# Shaping a minibinder for ubiquitin-conjugating enzyme E2 B

A phenylalanine sits on the first helix of ubiquitin-conjugating enzyme E2 B, offering a binder a broad, greasy ring to lean against. Beside it lie several β-strands and loops, with a group of acidic residues at the far end of the site. Our starting point is an 80-residue minibinder that lays two helices across this surface.

Target sequence: MSTPARRRLMRDFKRLQEDPPVGVSGAPSENNIMQWNAVIFGPEGTPFEDGTFKLVIEFSEEYPNKPPTVRFLSKMFHPNVYADGSICLDILQNRWSPTYDVSSILTSIQSLLDEPNPNSPANSQAAQLYQENKREYEKRVSAIVEQSWNDS

Starting binder: QEEDEEIEELIEKILKLLKAIHKLVSSKFLRLFEESDDDGGNSSFFKKLFHFQILYHEARRKLRRMLRRIRRRRRRRERQ

Predicted starting complex, target first:
């Protein structure tokens, strides 16, 4: 009945509860262990501070040998996040390792919020503002932080 | 002043208690999860746990924001 991917996801869930990283949470969705709901809180001292950003994570039966797909459900303005919420992050693509788990995925995405990668632009407007007009970038980010509080 | 120091100490104690409560509740959910062998019953459990996690982080965020404001006020007074 249980598959290797499902058993690994149970271990990931256990680690996430026993040793929760600061500012991230995740759990399987209501009727599907292969799909998780997650939230990332914007780190203190960053433009994303106090933001409440919801994500969905979809696993295949090849997990952890293949990365999951991760997508923001909350509206986002970030150089490495596409308009549909998908994320340009190397550990979710060609730098994936089976040793990464849900906890490390969520913390890596949280770190990406404060450390955009200029070499992987998914949102050209956000990337341009980040490099050329930090004041306007932070204004746009502040707006989506406020919007995140109203997203359900 | 003395009020700021007392409030700062109280906030730190509350944060410590909040962390302890988080550990206890998370451990309870984990035990219930390990005892469950139910393909369908987990939906209510995960929803309650996820809601609790959001409430915990929101409470922690608000307390840490208050702590930052108090510490900034104390630093300004020390310079004067």
């Amino acid at each position: 009945m249980s598959t290797p991917a499902r058993r690994r996801l149970m271990r990931d869930f256990k680690r996430l509860q026993e040793d929760p990283p600061v500012g991230v949470s995740g759990a399987p969705s209501e009727n599907n262990i292969m799909q998780w709901n997650a939230v990332i809180f914007g780190p203190e001292g960053t433009p994303f501070e106090d933001g409440t950003f919801k994500l969905v994570i979809e696993f295949s039966e090849e997990y952890p040998n293949k990365p999951p797909t991760v997508r923001f459900l909350s509206k986002m303005f970030h150089p490495n996040v596409y308009a549909d919420g998908s994320i340009c992050l190397d550990i979710l693509q060609n730098r994936w390792s089976p040793t990464y788990d849900v906890s490390s995925i969520l913390t890596s995405i949280q770190s990406l919020l404060d450390e955009p990668n200029p070499n992987s632009p998914a949102n050209s407007q956000a990337a341009q503002l980040y490099q050329e007009n930090k004041r306007e970038y932070e204004k746009r980010v502040s707006a989506i932080v406020e919007q995140s509080w109203n997203d359900s | 002043q003395e009020e700021d120091e007392e409030i700062e100490e109280l906030i730190e104690k509350i944060l410590k208690l909040l962390k302890a409560i988080h550990k206890l509740v998370s451990s309870k959910f984990l035990r219930l999860f390990e005892e469950s062998d139910d393909d369908g019953g987990n939906s209510s459990f995960f929803k309650k746990l996820f809601h609790f996690q959001i409430l915990y982080h929101e409470a922690r965020r608000k307390l840490r924001r208050m702590l930052r404001r108090i510490r900034r006020r104390r630093r300004r007074r020390e310079r004067q």

The structures here are computed rather than measured, so every effect on binding is a prediction too.

That phenylalanine is the target's Phe13, and at the outset the binder's Phe33, Phe45, Phe46 and Leu49 gather around it. Farther along binder helix 2, Phe50 lies across the target's strands, His57 hydrogen-bonds to target Ser25, and Arg64 and Arg68 pair with target Glu44 and Glu49. A script chooses the mutations, all in the binder. Each design is built on and compared with the best one so far, which we call the working design.

## Design 1: Phe45→Pro + His57→Ala + Glu58→Asp + Arg61→Lys

This combination is predicted to bind far worse than the starting binder, and it has no reliable modeled position on the target. Before the change, Phe45 touches target Phe13, His57 meets Ser25 and Phe41, and Arg61 rests against Asp50. Alanine cannot keep the histidine's hydrogen bond, and proline may disturb helix 2, but the blame cannot be assigned to one mutation.

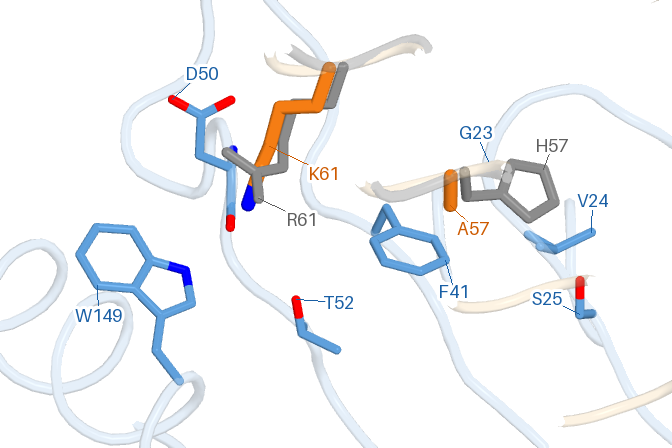
Arg61→Lys and His57→Ala, overlaid on the earlier pose near target Ser25, Phe41 and Asp50, with old side chains in gray, new ones in orange and target residues in blue. These views use one predicted model apiece and draw its polar contacts as dashes; the discussion ignores those that don't recur across predictions.

## Design 2: Asp4→Ile + Leu30→Lys + His57→Gln + Arg60→Leu

Predicted affinity decreases, and the binder's placement becomes uncertain. Asp4 and Arg60 have no regular partner in the starting complex, while Leu30 lies against target Lys14 and Glu18. A lysine there could be repelled by one and attracted by the other. With His57 changing as well, the cause stays open.

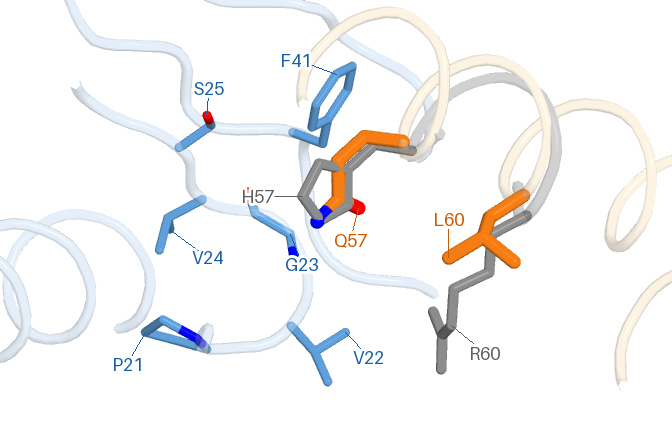
His57→Gln and Arg60→Leu beside target Pro21 through Ser25 and Phe41.

## Design 3: Leu30→Ala

Predicted affinity stays about the same. The leucine on helix 1 rests against target Lys14 and Glu18, whereas alanine only grazes Gln17 and Glu18. Its contact with these polar residues apparently contributes little. The starting binder remains the working design.

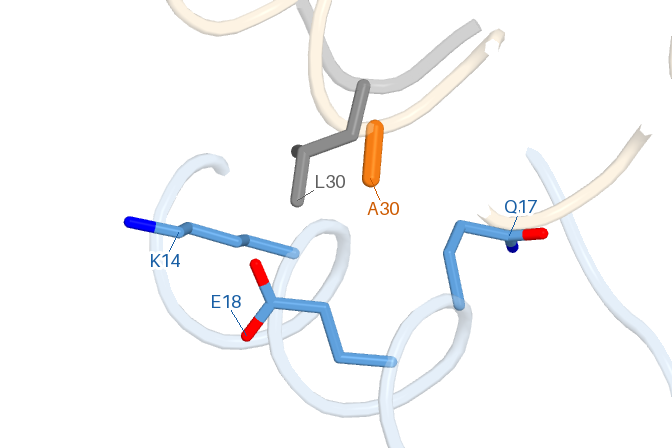
Leu30→Ala next to target Lys14, Gln17 and Glu18.

## Design 4: Ser43→Tyr + Leu49→Ala + Ile54→Trp + Arg65→His

The result is a poorer predicted binder, with no dependable docking arrangement. Large rings replace Ser43, next to target Glu30, and Ile54, against Val39, while Leu49 loses most of the side chain that meets Phe13 and Gln17. Crowding and lost hydrophobic contact are both plausible, and this design cannot separate them.

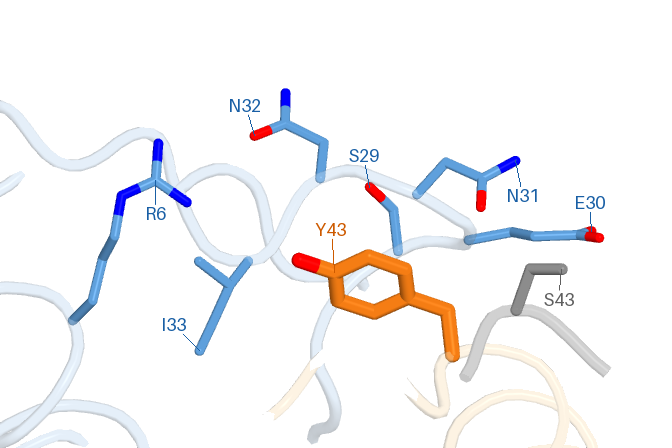
Ser43→Tyr by the target segment from Ser29 to Ile33.

## Design 5: Ser43→Gly + His57→Gln + Arg61→Met + Arg65→Lys

This set is predicted to bind better and becomes the working design. Where His57 bonded to target Ser25, Gln57 hydrogen-bonds to the backbone of Pro21, Gly23 and Val24 and nestles against Val22 and Phe41. Glutamine's amide can both donate and accept hydrogen bonds, which suits an exposed stretch of backbone.

Met61 trades the arginine's contact with target Asp50 for a nonpolar one with Phe41. Lys65 forms salt bridges with Glu49 and Asp50, where Arg65 had no lasting partner, and Gly43 only brushes Glu30. Elsewhere, binder Leu30 gains target Phe13 and Glu58 gains Phe41, while Phe33 loses Phe13 and the salt bridges of Arg64 and Arg68 disappear. The gain belongs to the whole set: Gln57 also appears in Design 2, with a different result.

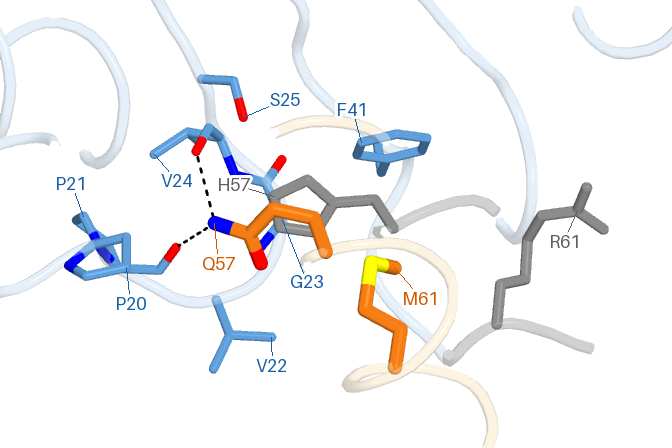
His57→Gln and Arg61→Met along target Pro20 through Ser25 and Phe41.

## Design 6: Phe46→Met

This mutation is expected to reduce affinity. The ring of Phe46, on helix 2, touches target Met10, Phe13 and Pro28. Methionine keeps the last two and loses Met10, though that alone does not establish why it fares worse.

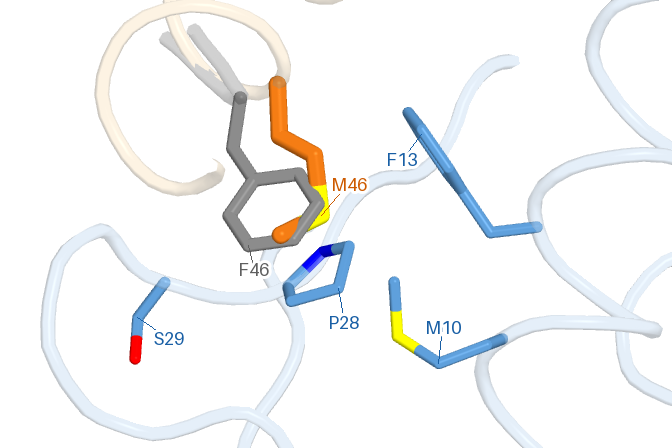
Phe46→Met among target Met10, Phe13 and Pro28.

## Design 7: His22→Leu + Leu30→Ile + Gln53→Lys + Gln57→Met

Predicted affinity decreases sharply, and no convincing complex emerges. In the working design, His22 and Gln53 hydrogen-bond to target Gln17, the former through the target's backbone, while Gln57 bonds to the backbone from Pro21 to Val24. Leucine and methionine side chains cannot make such bonds, and lysine brings a new charge. Lost polar pairing is a reasonable suspect, though no mutation is isolated.

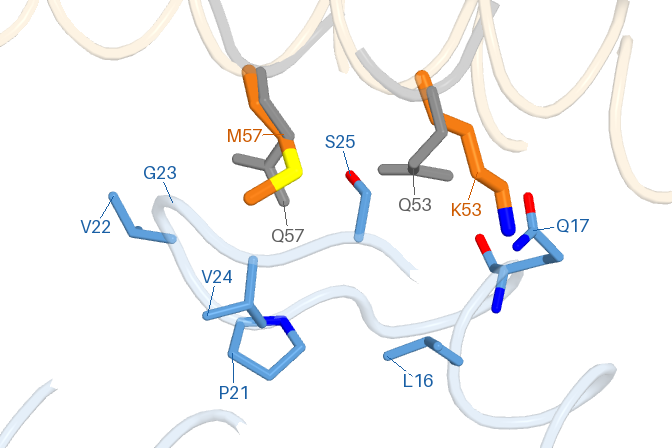
Gln57→Met and Gln53→Lys, superimposed on the earlier pose near target Gln17 and Pro21 through Ser25.

## Design 8: Phe46→Ala

Alanine is predicted to bind about as well as phenylalanine, and it is not carried forward. It loses target Met10 and only skims Phe13, Ala27 and Pro28. Meanwhile, binder Phe33 regains Phe13, Phe50 reaches Val39, and Gly43 forms a backbone-to-backbone hydrogen bond with Glu30.

Those adjustments may make up for the missing ring. Since alanine is tolerated and methionine is not, neither side-chain size nor the Met10 contact alone explains this position.

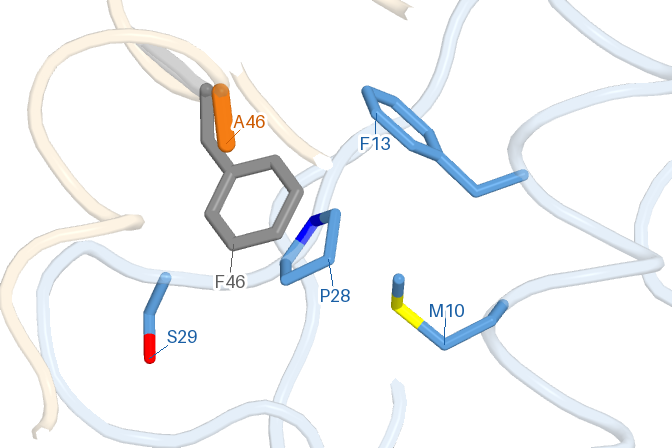
Phe46→Ala facing target Met10, Phe13 and Pro28.

## Design 9: Phe50→Ile + Tyr56→Arg + Arg64→Phe + Lys65→Tyr

These mutations are expected to hurt badly, and they leave the binding geometry unresolved. Phe50 normally spreads over target Ser25, Gly26, Ala27, Asn37 and Ala38, a patch of mostly small residues that a flat ring can cover closely. Branched isoleucine may fit it less well. Tyr65 also gives up the charge that pairs with Glu49 and Asp50, so there is more than one candidate cause. Tyr56 and Arg64 had only glancing contacts to lose.

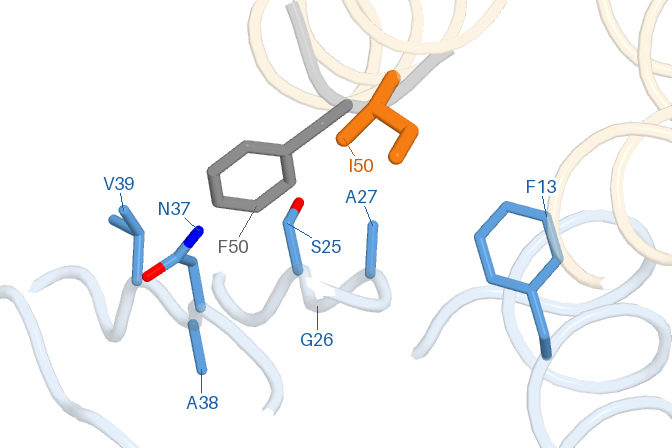
Phe50→Ile, placed on the earlier pose over target Ser25 to Ala27 and Asn37 to Val39.

## Design 10: Met61→Thr

Threonine makes a poorer predicted binder. Met61 reaches target Phe41, but the shorter, polar replacement manages only a faint contact with Asp50. Binder Leu30 also loses Phe13, and Lys65 loses its salt bridge with Glu49. A long, flexible, nonpolar side chain seems better suited to reaching the Phe41 ring.

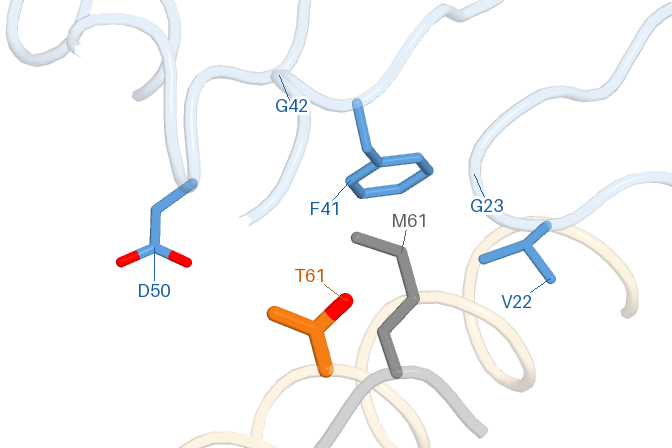
Met61→Thr near target Phe41 and Asp50.

## Design 11: Lys65→Met

This change is predicted to bind worse. Lys65 lies against target Glu44 and forms salt bridges with Glu49 and Asp50, whereas methionine makes only light contact with Glu44 and Glu49. The two side chains have similar reach, so the missing positive charge is the likely reason.

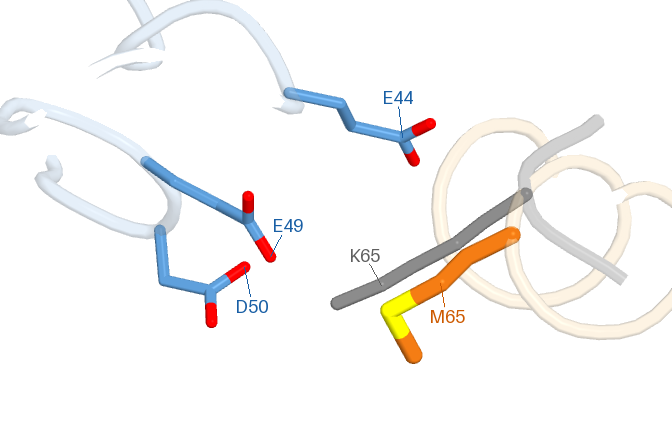
Lys65→Met opposite target Glu44, Glu49 and Asp50.

## Design 12: Glu58→Pro

Predicted affinity is essentially unchanged, although proline often strains a helix. Like the glutamate, it touches target Phe41. Binder Phe50 gains Val39 and Met61 gains Gly23, while Lys65 loses its salt bridge with Asp50 and Arg68 loses contact with Glu44. These shifts may roughly cancel, and the working design keeps Glu58.

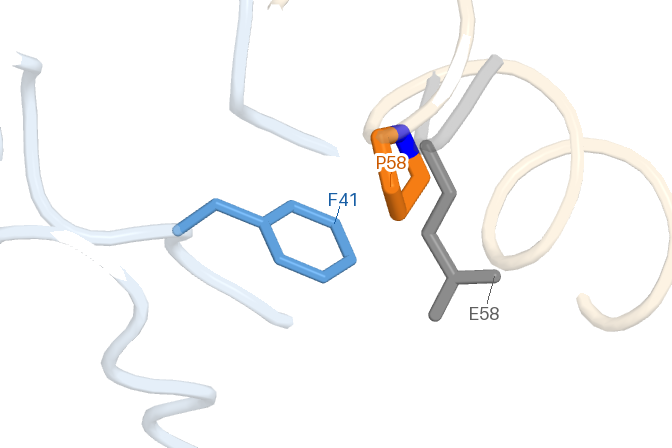
Glu58→Pro against target Phe41.

## Design 13: Gln53→Arg

This single mutation is expected to reduce affinity greatly, and the binder no longer has a well-defined place on the target. Gln53, on helix 2, hydrogen-bonds to target Gln17 and fits against Pro20 and Ser25. Arginine is longer and charged, and it may be hard to accommodate there. Design 7, with lysine at this position, is consistent with that reading.

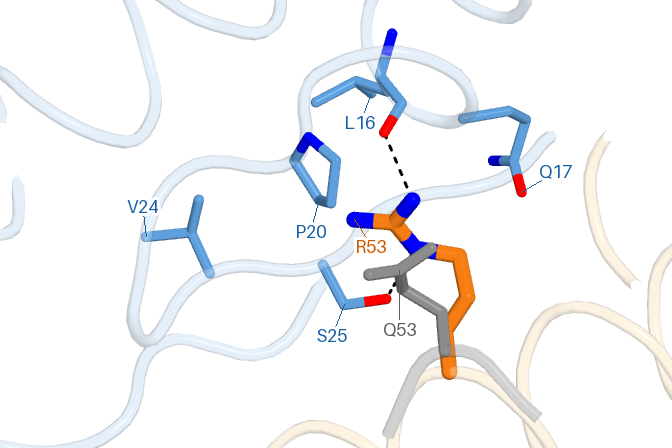
Gln53→Arg near target Gln17, Pro20 and Ser25.

## Design 14: Gln53→Ser

Serine is expected to enhance affinity, and this becomes the working design. The glutamine's hydrogen bond to target Gln17 and its contact with Pro20 give way to hydrogen bonds with Ser25, one involving backbone. Together with the arginine result, this suggests a tight spot where a small polar group can bond to the strand without crowding it.

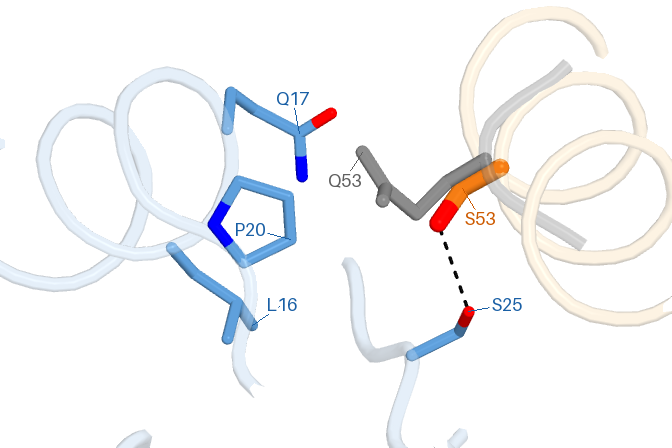
Gln53→Ser beside target Gln17, Pro20 and Ser25.

## Design 15: Phe29→Tyr

The added hydroxyl is expected to make little difference. Neither ring at this helix 1 position keeps up a contact with the target, so the working design retains Phe29.

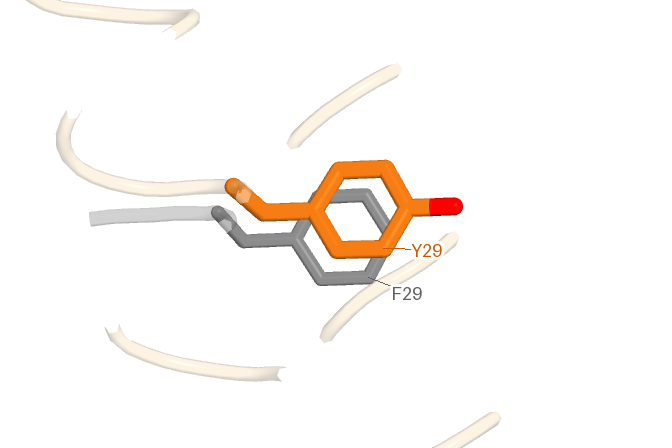
Phe29→Tyr, with no target residue close enough to draw.

## Design 16: Asp38→Gln + Lys47→His + Phe50→Asp + Lys65→His

This is a much poorer predicted binder, and its position on the target cannot be trusted. Asp38 has no regular partner, and Lys47 only grazes target Glu30. The other mutations look more disruptive: aspartate puts a charge where Phe50 covered the strands around Gly26, and the shorter, mostly neutral histidine is a weak substitute for Lys65 opposite Glu49 and Asp50. As in Design 9, positions 50 and 65 change together, so their effects remain entangled.

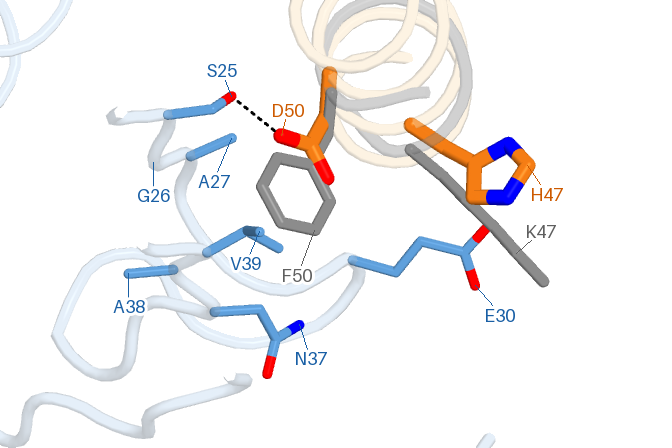
Phe50→Asp and Lys47→His near target Ser25 to Ala27, Glu30 and Asn37 to Val39.

## Design 17: Asp38→Met

Predicted affinity holds roughly steady. Position 38 sits in the loop between the binder's helices, and neither aspartate nor methionine engages the target consistently. The mutation is not kept.

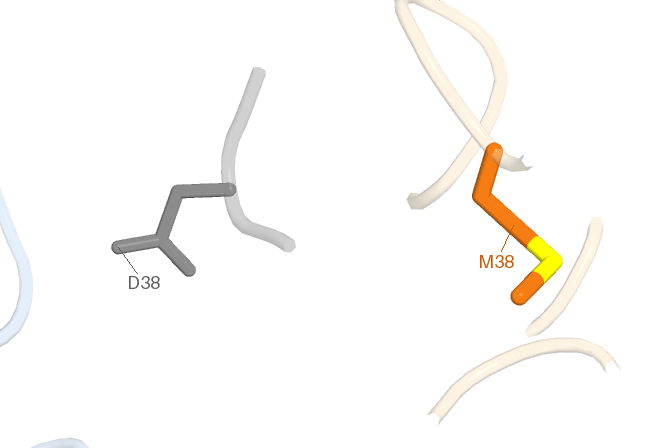
Asp38→Met, with the old binder laid onto the new pose and no target residue near enough to show.

## Design 18: Phe33→Met

Predicted affinity increases, and Met33 joins the working design. By this stage Phe33, on helix 1, touches target Met10, while methionine settles against Phe13 instead. Its flexible, sulfur-containing side chain may adapt to that ring more easily than a rigid phenylalanine can.

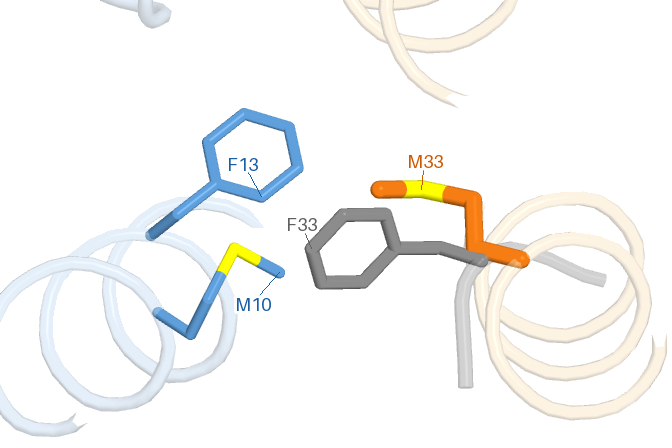
Phe33→Met next to target Met10 and Phe13.

## Design 19: Phe29→Tyr

With Met33 now in place, tyrosine again leaves predicted affinity about where it was. Position 29 still makes no sustained contact with the target. Binder Lys65 picks up a contact with target Glu44, without an evident benefit, and Phe29 stays.

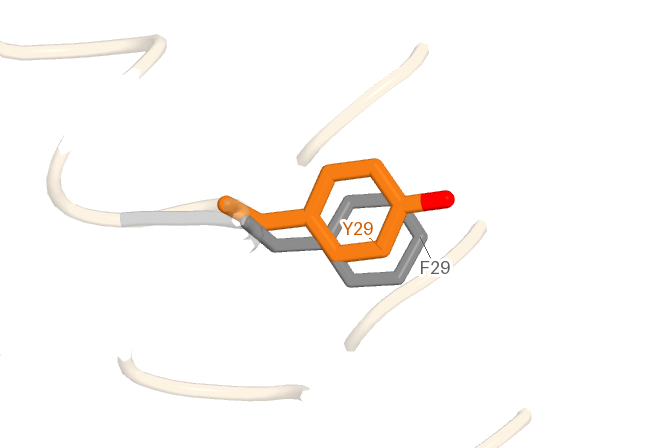
Phe29→Tyr, which has no target residue within drawing distance.

## What this target wants from a binder

Design 18 is the best overall. It is predicted to bind far better than the starting binder, with a confidently modeled interface, and it carries Phe33→Met + Ser43→Gly + Gln53→Ser + His57→Gln + Arg61→Met + Arg65→Lys.

Final binder: QEEDEEIEELIEKILKLLKAIHKLVSSKFLRLMEESDDDGGNGSFFKKLFHFSILYQEARMKLRKMLRRIRRRRRRRERQ

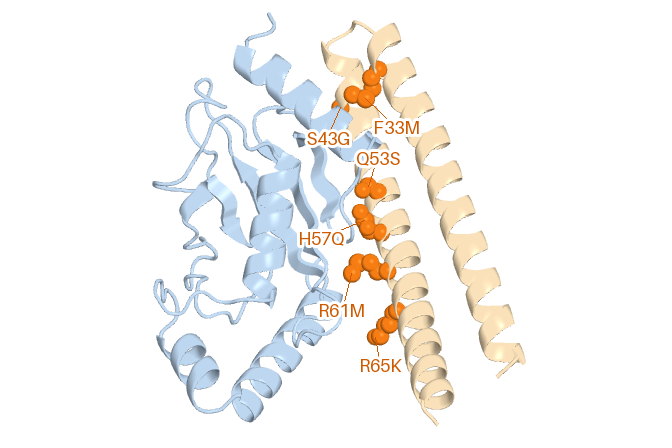
The whole final complex, with the target in pale blue, the binder in pale orange and side chains that differ from the start as orange spheres.

Around target Phe13, the predictions favor a nonpolar cluster of binder Leu30, Met33, Phe46 and Leu49. Methionine outperforms phenylalanine at position 33, while positions 30 and 46 each tolerate alanine in the designs where it is tried. Phe50 covers the neighboring strands and Ile54 meets target Val39. Both look worth keeping, although neither is tested alone.

In the middle of the site, the favored residues are neutral and polar: a small Ser53 for target Ser25, and Gln57 for the backbone of Pro21, Gly23 and Val24. The support for Gln57 comes from its contacts and a combined design. Beyond them, the predictions favor a long nonpolar Met61 against target Phe41, then positive charge at the acidic end, where Lys65 pairs with Glu49 and Asp50 and Arg68 with Glu44.

The changes to avoid, on these predictions, are arginine at binder position 53, methionine at 46, a short polar residue such as threonine at 61, and loss of the charge at 65. The substitutions tried at positions 29 and 38, away from the interface, offer no predicted gain.